The target was the antirepressor protein C-terminal domain-containing protein from Eubacteriales.

Target sequence (residues named without a prefix): MRNECIELAKHCIGMGKRKPYMRHGRQYYKPYRNYFATAGIGKDYEKCEMLVAAGYAERSGTKNQHGGYTYFLTRAGLNWLGNEIGVLIYDEED

Starting antibody Fv (heavy chain H: and light chain L:, each numbered sequentially): VH: QVQLVQSGAEVKKPGASVKVSCKAFGYTFTSYYIHWVRQAPGQGLEWVGWIKPSDGTTRYAQKFQGRVTMTRDTSISTAYMELSRLRSDDTAVYYCARRPPGTSYYFDSWGQGTMVTVSS VL: DIQMTQSPSSVSASVGDRVTIACQASQYIGYKLNWYQQRPGKAPQLLIYKALLRYSGVPSRFSGSGSGTDFTLTINSLQPEDFATYYCQQYKKTPYTFGGGTKLEIK

Structure prediction before any mutation:
Amino acid sequence: MRNECIELAKHCIGMGKRKPYMRHGRQYYKPYRNYFATAGIGKDYEKCEMLVAAGYAERSGTKNQHGGYTYFLTRAGLNWLGNEIGVLIYDEED
Amino acid sequence: QVQLVQSGAEVKKPGASVKVSCKAFGYTFTSYYIHWVRQAPGQGLEWVGWIKPSDGTTRYAQKFQGRVTMTRDTSISTAYMELSRLRSDDTAVYYCARRPPGTSYYFDSWGQGTMVTVSS
Amino acid sequence: DIQMTQSPSSVSASVGDRVTIACQASQYIGYKLNWYQQRPGKAPQLLIYKALLRYSGVPSRFSGSGSGTDFTLTINSLQPEDFATYYCQQYKKTPYTFGGGTKLEIK
């Protein structure tokens, strides 16, 4: 379950399309996006709700067109993810 | 209690300069950006620029580049915006607003505004 | 510059009504949009950030929706204190432009 939340969190910040980069033996990443939309049921919904309960994500106030919510990783969520994968994660790009 | 208190109203002639102050209370001044936003009478809001009080770094809207200077004095938790070569269309209320660090760029506290009137 | 177009420019409504206000960006901005309320003679106040999230203390009758270029602020069951001007603002890139505003007046 924790590993499944990690992969979802990586997707939330686009870490499949862009890769972390190496500097002086450390990995870094600057997200170009920070959102994940779900349907109102299913494994992804459950993982996002676990992240919200842990303080690692915020849930939108309105439902999306699929009956679910849009989620955004918090600074705490980015730090948690970075610690789990050995990457220093910056704030999102302008 | 977070508060931004601005200097009083100003009346200026075209060609003059004005310097508006914004004093911060109730939070760590150097931890937040200060933005300046203006509003001409009966009009909408227009972003002027920001200053990062910790190091004095600034960014200005291109429209104001060359006429605006933003500074701060961290010893008194005060930000300043100076606008030079004033013209009548600079008449507006000038607001300072703070922006928290992080991934969201919103203004969570605003000064009361400073009316600057430019008339011949 | 990213232009932000609000509609309508004004609306008359009664207490208890539901009102929607639209905001359109000239370029893709994702969720990088805020909504502000400005009461007469007062500074603006934050309502919605990241297009969808209510700021702390904002009543649940306010909601934001949309992404990309098309955004909506909805006010359910208007209260007397909601008669104000509303602005959207993008923060995708500088200058951080605002919409032209929507004045909400009591009918």

All structures and binding outcomes here were predicted by computer, not measured.

## Variant 1: L:Y31P, L:Y49W, L:L52F

In the starting design, which served as the first reference, L:Y31 rested against Y35, T70 and F72, and L:Y49 hydrogen-bonded to E58. L:L52 touched S60, T70 and F72 and made a backbone hydrogen bond with G61.

What these substitutions produced was weaker predicted binding. The variant could not be placed reliably on the target, so its contacts were unknown. Proline may have distorted CDR-L1, or the larger rings may have crowded the interface.

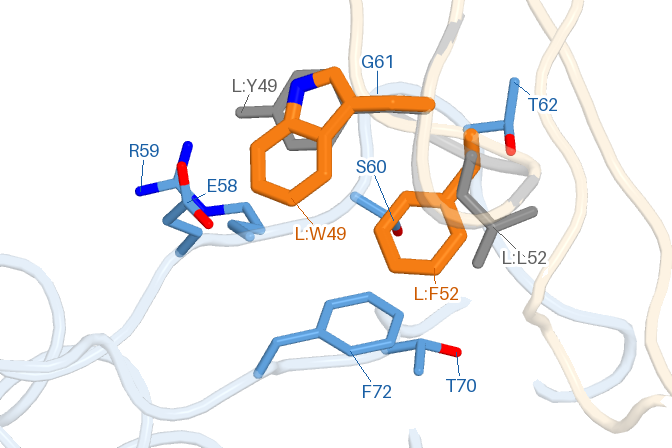
L:L52F and L:Y49W are overlaid on the reference pose near E58, S60 and F72, with old side chains gray, new ones orange and target residues blue. Dashes in these pictures mark polar contacts in a single prediction; the text follows the consensus of the predictions, so the two can differ.

## Variant 2: H:G102S, H:T103S

In CDR-H3, H:G102 grazed D91 and H:T103 packed against it. With serine at both positions, predicted binding stayed about level, and the reference was kept.

H:S102 still only grazed D91, while H:S103 touched D91 and E92. Small polar side chains seemed to be tolerated here without adding much.

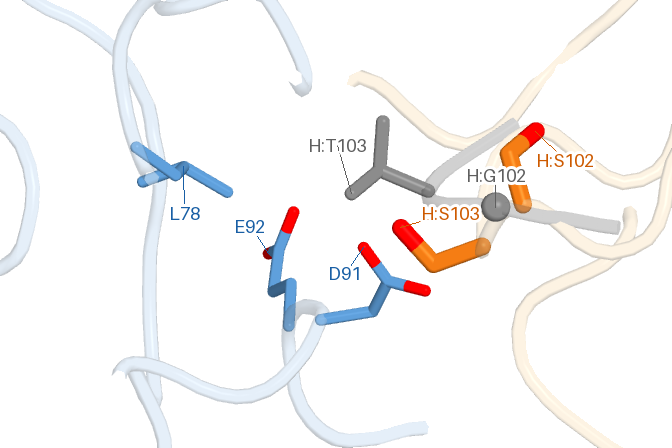
H:G102S and H:T103S are shown with L78, D91 and E92.

## Variant 3: L:Y31T, L:Y49F, L:L53V

L:Y31 lay against Y35, T70 and F72, L:Y49 bonded to E58, and L:L53 in CDR-L2 touched E58, S60 and F72. The variant was a weaker predicted binder than the reference.

No dependable pose emerged. Phenylalanine lacks the hydroxyl that bonded to E58, and the other substitutions shrank side chains around F72, so either kind of loss could have mattered.

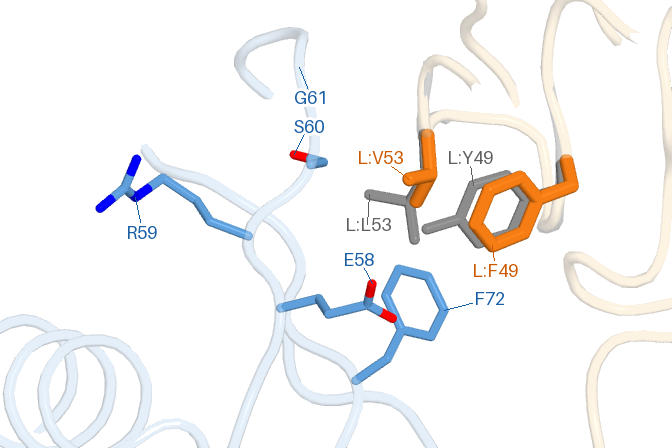
L:L53V and L:Y49F are overlaid on the reference pose beside E58, S60 and F72.

## Variant 4: H:Y105R, L:L53Y

H:Y105 hydrogen-bonded to D94, the target's last residue, while L:L53 sat against E58, S60 and F72. Swapped into the reference, the pair impaired predicted binding.

The binding geometry was uncertain. Tyrosine may have been too bulky for the leucine's site, although its effect could not be separated from the arginine's.

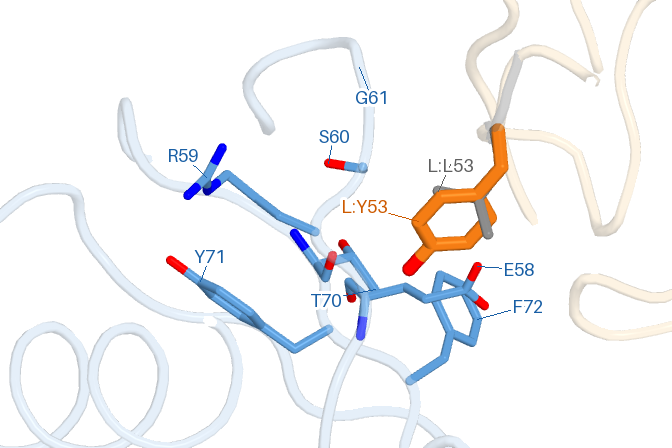
L:L53Y is superimposed on the reference pose near E58, S60 and F72.

## Variant 5: H:T103V, H:S104Y, L:G30E

H:T103 touched D91, whereas H:S104 and L:G30 had no consistent contact with the target. When these substitutions were made together, predicted binding improved, and the variant became the reference.

H:V103 packed against R75, L78 and D91. H:Y104 lay against E58 and F72 and hydrogen-bonded to the backbone of F72 and L73, while L:E30 reached R33 and Y35. Elsewhere, L:K50 traded its salt bridge with E58 for a hydrogen bond to the N34 backbone. Larger side chains at previously idle positions probably extended the interface, but no single substitution could be credited.

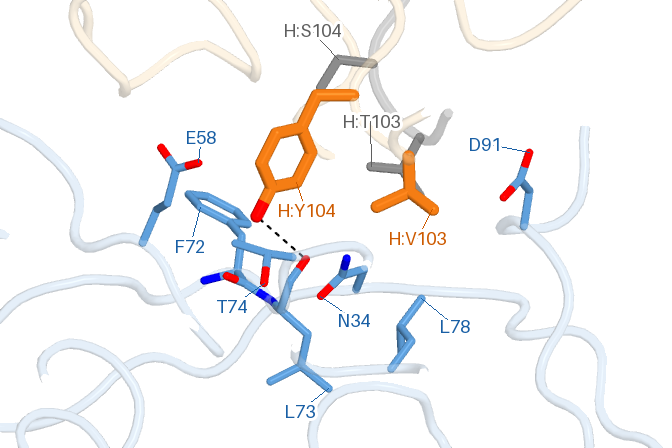
H:T103V and H:S104Y are shown with E58, F72, L73 and L78.

## Variant 6: H:V103Y, L:Y31I

H:V103 sat among R75, L78 and D91, and L:Y31 covered Y35, T70 and F72. These substitutions produced much weaker predicted binding.

With no trustworthy pose, the cause could only be inferred. Tyrosine may have overfilled the valine's space, and branched isoleucine may have been a poor replacement for a flat ring among the target's aromatics.

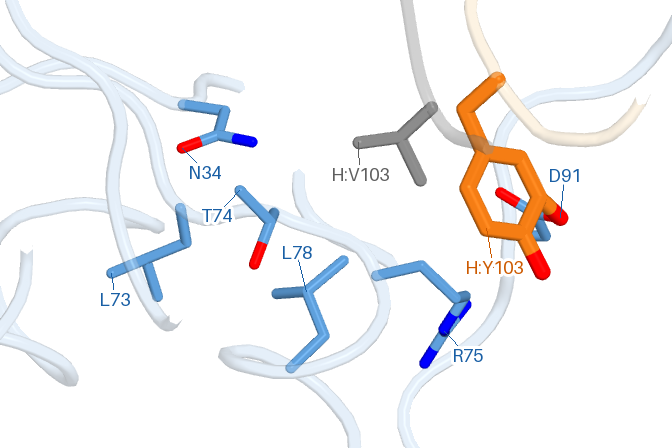
H:V103Y is shown near R75, L78 and D91.

## Variant 7: H:Y104L, L:L52H

H:Y104 touched E58 and F72 and bonded to the backbone of F72 and L73. L:L52 contacted S60, G61, T70 and F72. Predicted binding went down sharply.

The complex was not modelled with confidence. Leucine could not have supplied tyrosine's side-chain hydrogen bonding, and histidine would have brought polarity to a site that probably preferred hydrocarbon.

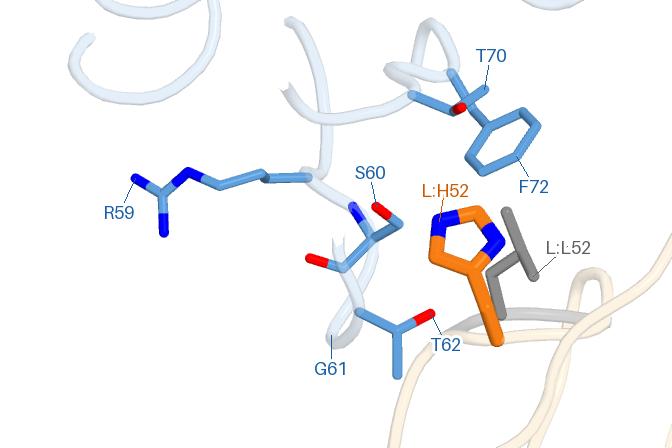
L:L52H is overlaid on the reference pose beside S60, T70 and F72.

## Variant 8: L:E30A, L:Y31I, L:Y49F

L:E30 lay against R33 and Y35, L:Y31 against Y35, T70 and F72, and L:Y49 bonded to E58. This variant was a far weaker predicted binder than the reference.

Its contacts could not be established. Each substitution removed something plausibly useful: a negative charge near R33, an aromatic face near Y35, and a hydroxyl directed at E58.

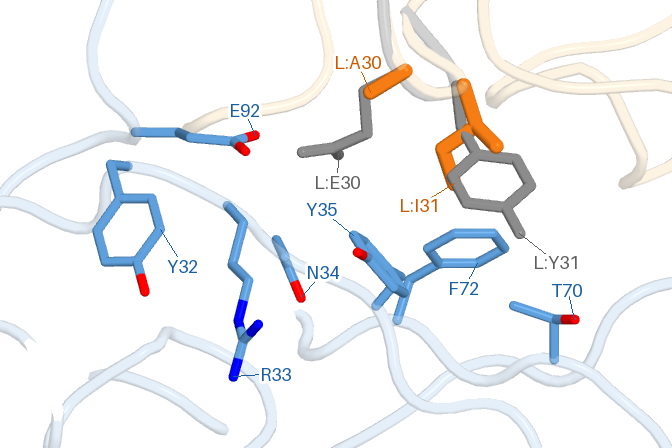
L:E30A and L:Y31I are laid onto the reference pose near R33, Y35 and F72.

## Variant 9: H:G102L, H:Y104K

H:G102 only brushed R75, while H:Y104 engaged E58, F72 and L73. Introduced into the reference, the two substitutions impaired computed binding.

No reliable placement was found. Lysine might seem a good partner for E58, but it lacks the ring that lay against F72. Replacing glycine could also have restricted the loop's shape.

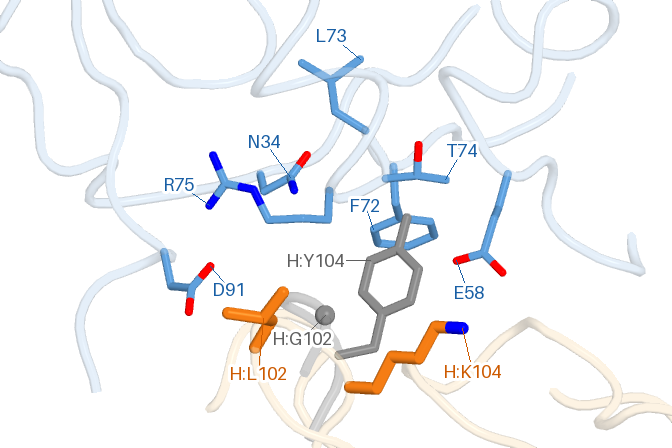
H:Y104K and H:G102L are shown with E58, F72, L73 and R75.

## Variant 10: H:Y104L, L:E30H, L:L53D

H:Y104 and L:L53 both touched E58 and F72, and L:E30 touched R33 and Y35. The predicted consequence of replacing them was that binding worsened greatly.

The pose was unresolved. Besides losing the tyrosine ring, the variant would have put an aspartate beside E58 and removed the acid near R33, both plausibly unfavorable changes in charge.

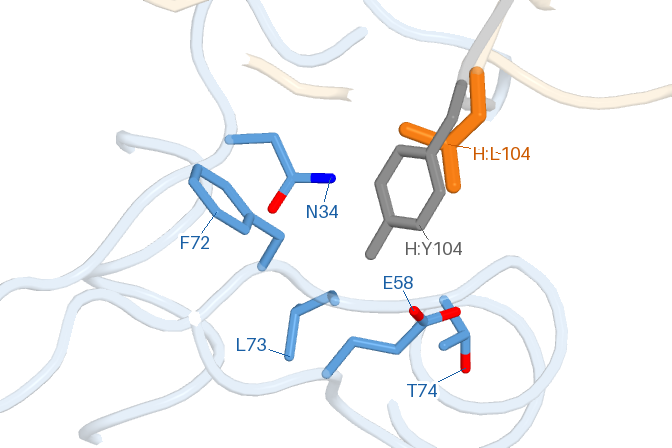
H:Y104L is superimposed on the reference pose near E58, F72 and L73.

## Variant 11: L:Y28I, L:Y49K, L:L52F

L:Y28 made glancing contact with Y35, L:Y49 bonded to E58, and L:L52 nestled against S60, T70 and F72. What the substitutions produced was far weaker modelled binding.

No convincing complex was obtained. As in variant 1, L:L52F accompanied the loss of L:Y49, which suggested that this region was sensitive without showing which position mattered more.

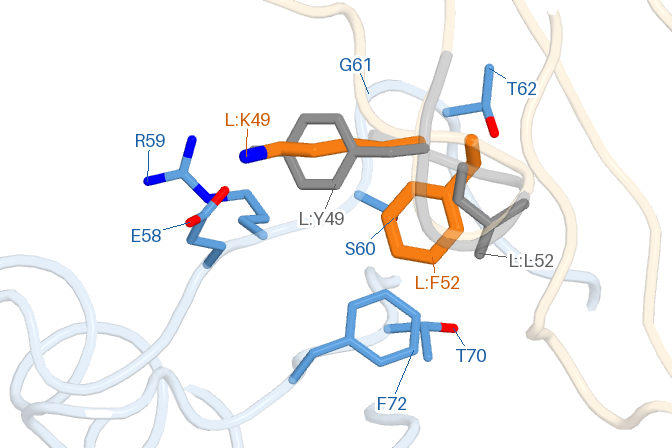
L:L52F and L:Y49K are overlaid on the reference pose beside E58, S60 and F72.

## Variant 12: H:V103F, L:L53W, L:K92N

H:V103 contacted R75, L78 and D91, L:L53 contacted E58, S60 and F72, and L:K92 skimmed D94. Predicted binding fell steeply.

The new contacts were indeterminate. Large rings had replaced compact aliphatic side chains in occupied sites, so crowding was a reasonable guess, as in variants 4 and 6.

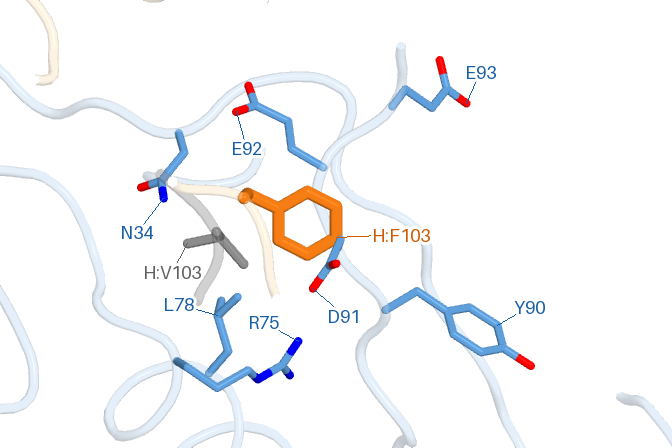
H:V103F is laid onto the reference pose near R75, L78 and D91.

## Variant 13: L:Y28N, L:K50D

L:Y28 scarcely reached Y35, whereas L:K50 packed against F72 and bonded to the N34 backbone. The variant was expected to bind far more weakly than the reference.

It had no well-defined pose. Aspartate probably lacked lysine's reach and may have been repelled by nearby acids such as E92, though a contribution from L:Y28N was not excluded.

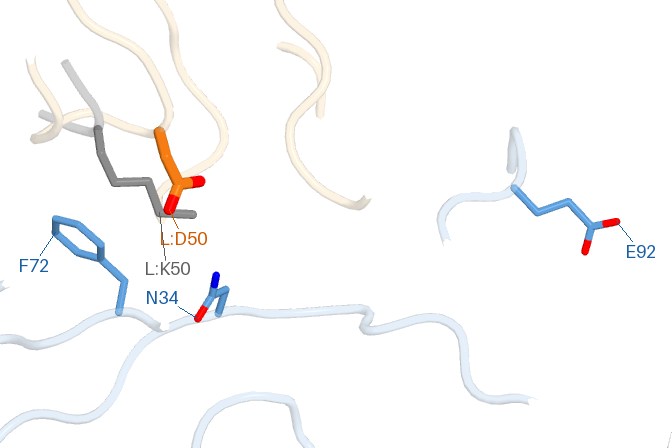
L:K50D is shown with N34, F72 and E92.

## Variant 14: H:Y105N, L:Y31W

In this reference H:Y105 hydrogen-bonded to D91, and L:Y31 still met Y35, T70 and F72. Swapping in asparagine and tryptophan severely impaired predicted binding.

The structure was too uncertain to show why. Asparagine may have fallen short of D91, or tryptophan, although aromatic, may have been too large for its site.

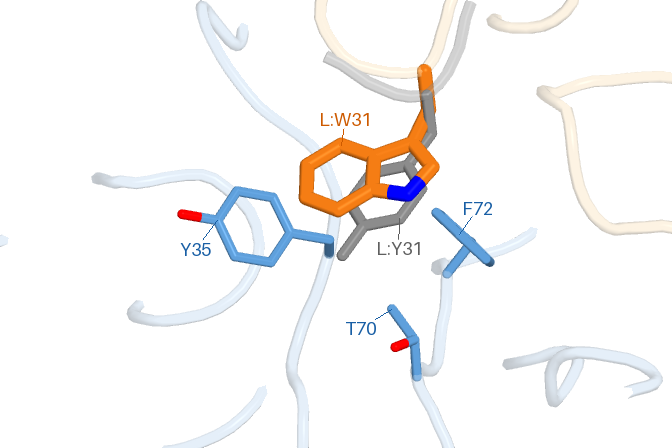
L:Y31W is shown beside Y35, T70 and F72.

## Variant 15: H:Y33R, H:T57K, H:P100E

None of the original residues, one in each heavy-chain CDR, made lasting contact with the target. As a consequence of these substitutions, predicted binding improved, and all were carried into the new reference.

H:R33 packed against E93, formed a salt bridge with it and bonded to its backbone. H:W50 and H:R99 also engaged E93, while H:Y104 lost its bond to the F72 backbone. Neither H:K57 nor H:E100 settled against the target. Positive charge meeting the acidic tail was the likeliest explanation, although indirect effects of those two substitutions remained possible.

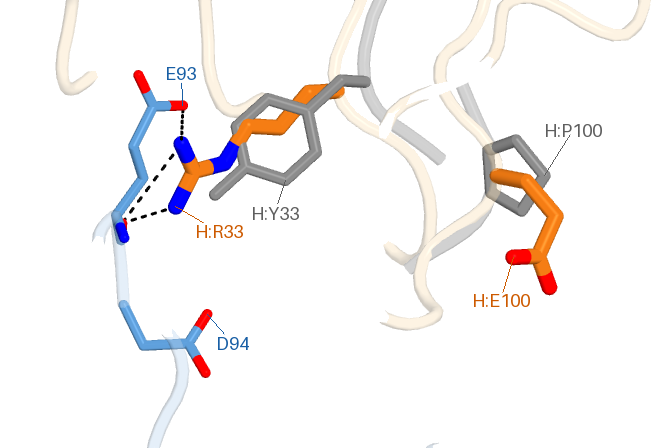
H:Y33R and H:P100E are shown with E93 and D94.

## Variant 16: L:K32N, L:Y96R

L:K32 formed a salt bridge with E92, and L:Y96 in CDR-L3 touched and hydrogen-bonded to E93. The pair produced tighter predicted binding, and this variant became the reference.

L:N32 made no stable contact, but L:R96 formed a salt bridge with E93. H:R33 shifted its salt bridge from E93 to E92, and H:W50 let go of E93. The H:G102 backbone gained a bond to R75, and H:V103 reached T74. The benefit may have come from a better arrangement of positive charges, with both glutamates still paired.

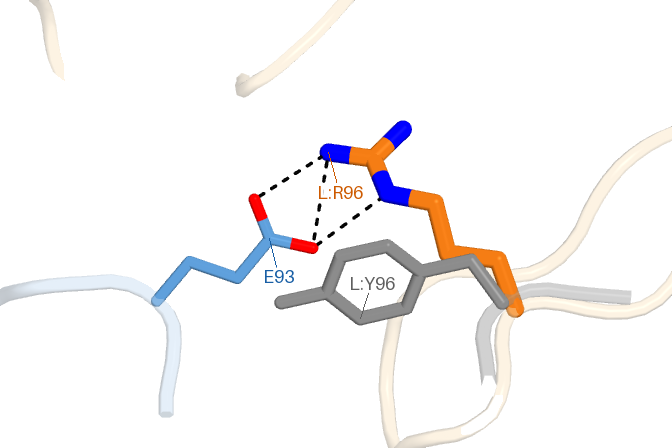
L:Y96R is shown beside E93.

## Variant 17: H:Y105R, L:Y31F

H:Y105 now lay along D91, E92 and E93, bonding to their backbone and to the D91 side chain. L:Y31 touched Y35, T70 and F72. The variant was comparable to the reference in predicted binding and was not adopted.

L:F31 kept the same packing, suggesting that the ring mattered more than the hydroxyl. H:R105 formed a salt bridge with D91 but retained backbone bonding only to that residue. H:Y104 gained a bond to E58, while H:G102 lost its bond to R75 and H:V103 left R75 and D91. Gains and losses may have cancelled.

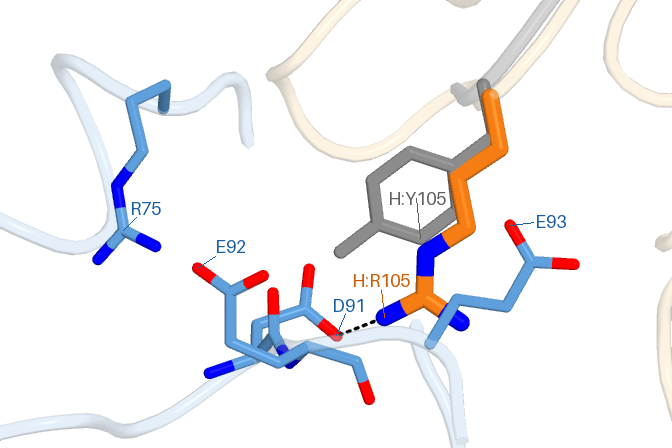
H:Y105R is shown with R75, D91, E92 and E93.

## Variant 18: H:G102E, L:E30I, L:L52H

The H:G102 backbone bonded to R75. L:E30 touched R33 and Y35 and bonded to the N34 backbone, while L:L52 met S60, T70 and F72 and bonded to G61. Placed in the reference, these substitutions greatly impaired predicted binding.

H:E102 touched R75, L:I30 touched R33 and Y35, and L:H52 touched S60 and F72, but those hydrogen bonds were gone, as was the packing against T70. L:K50 regained its bond to N34, yet L:L53 lost S60, L:G64 lost T62 and H:V103 lost D91. Histidine may have loosened the fit along S60 to T62, consistent with variant 7, though it was never tested alone.

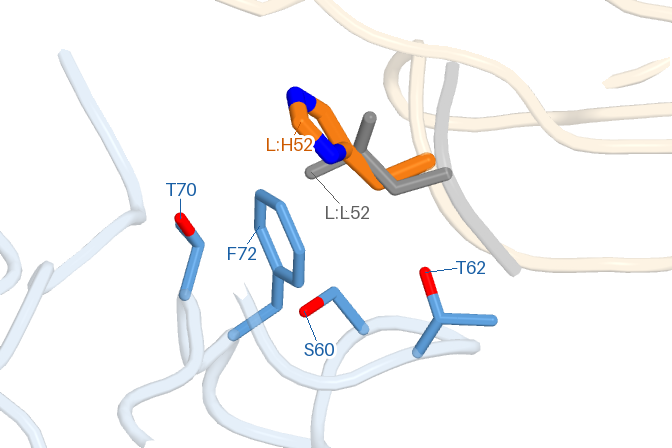
L:L52H is shown with S60, T62, T70 and F72.

## The resulting design and what the predictions favored

Variant 16 was the best design overall, with a confidently modelled interface and far better predicted binding than the start. It carried H:Y33R, H:T57K, H:P100E, H:T103V, H:S104Y, L:G30E, L:K32N and L:Y96R.

Final sequence: VH: QVQLVQSGAEVKKPGASVKVSCKAFGYTFTSYRIHWVRQAPGQGLEWVGWIKPSDGKTRYAQKFQGRVTMTRDTSISTAYMELSRLRSDDTAVYYCARREPGVYYYFDSWGQGTMVTVSS VL: DIQMTQSPSSVSASVGDRVTIACQASQYIEYNLNWYQQRPGKAPQLLIYKALLRYSGVPSRFSGSGSGTDFTLTINSLQPEDFATYYCQQYKKTPRTFGGGTKLEIK

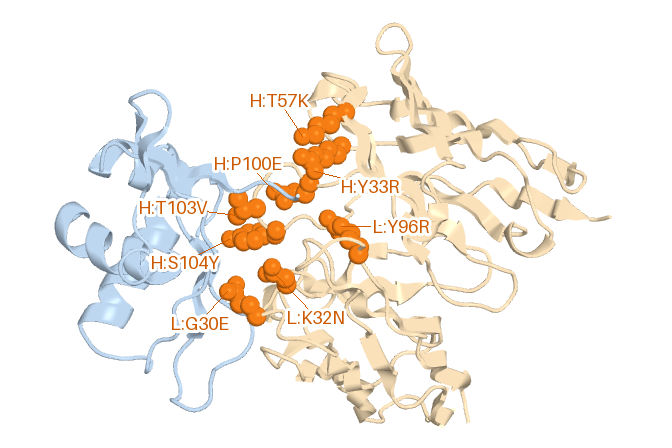
The whole final complex is shown with the target pale blue, the binder pale orange and side chains that differ from the start as orange spheres.

Because substitutions always came in groups, preferences at single positions remained inferences. Around F72, the predictions favored closely fitted side chains: tyrosine at H:104, tyrosine or phenylalanine at L:31, lysine at L:50, and leucines at L:52 and L:53. At the edges of this patch, they favored L:Y49 bonding to E58, L:E30 beside R33 and Y35, and compact residues at H:102 and H:103 near R75.

Along the acidic tail from D91 to D94, they favored positive charges and hydrogen-bond donors, with arginines at H:33, H:99 and L:96, and tyrosine or arginine at H:105.

The changes to avoid, as predicted, were bulky rings at H:103, L:52 or L:53, loss of the tyrosine at H:104 or L:49, tryptophan or a nonaromatic residue at L:31, and aspartate at L:50 or L:53. Every predicted gain left the existing light-chain residues around F72 in place while adding contacts nearby or adjusting the charges facing the tail.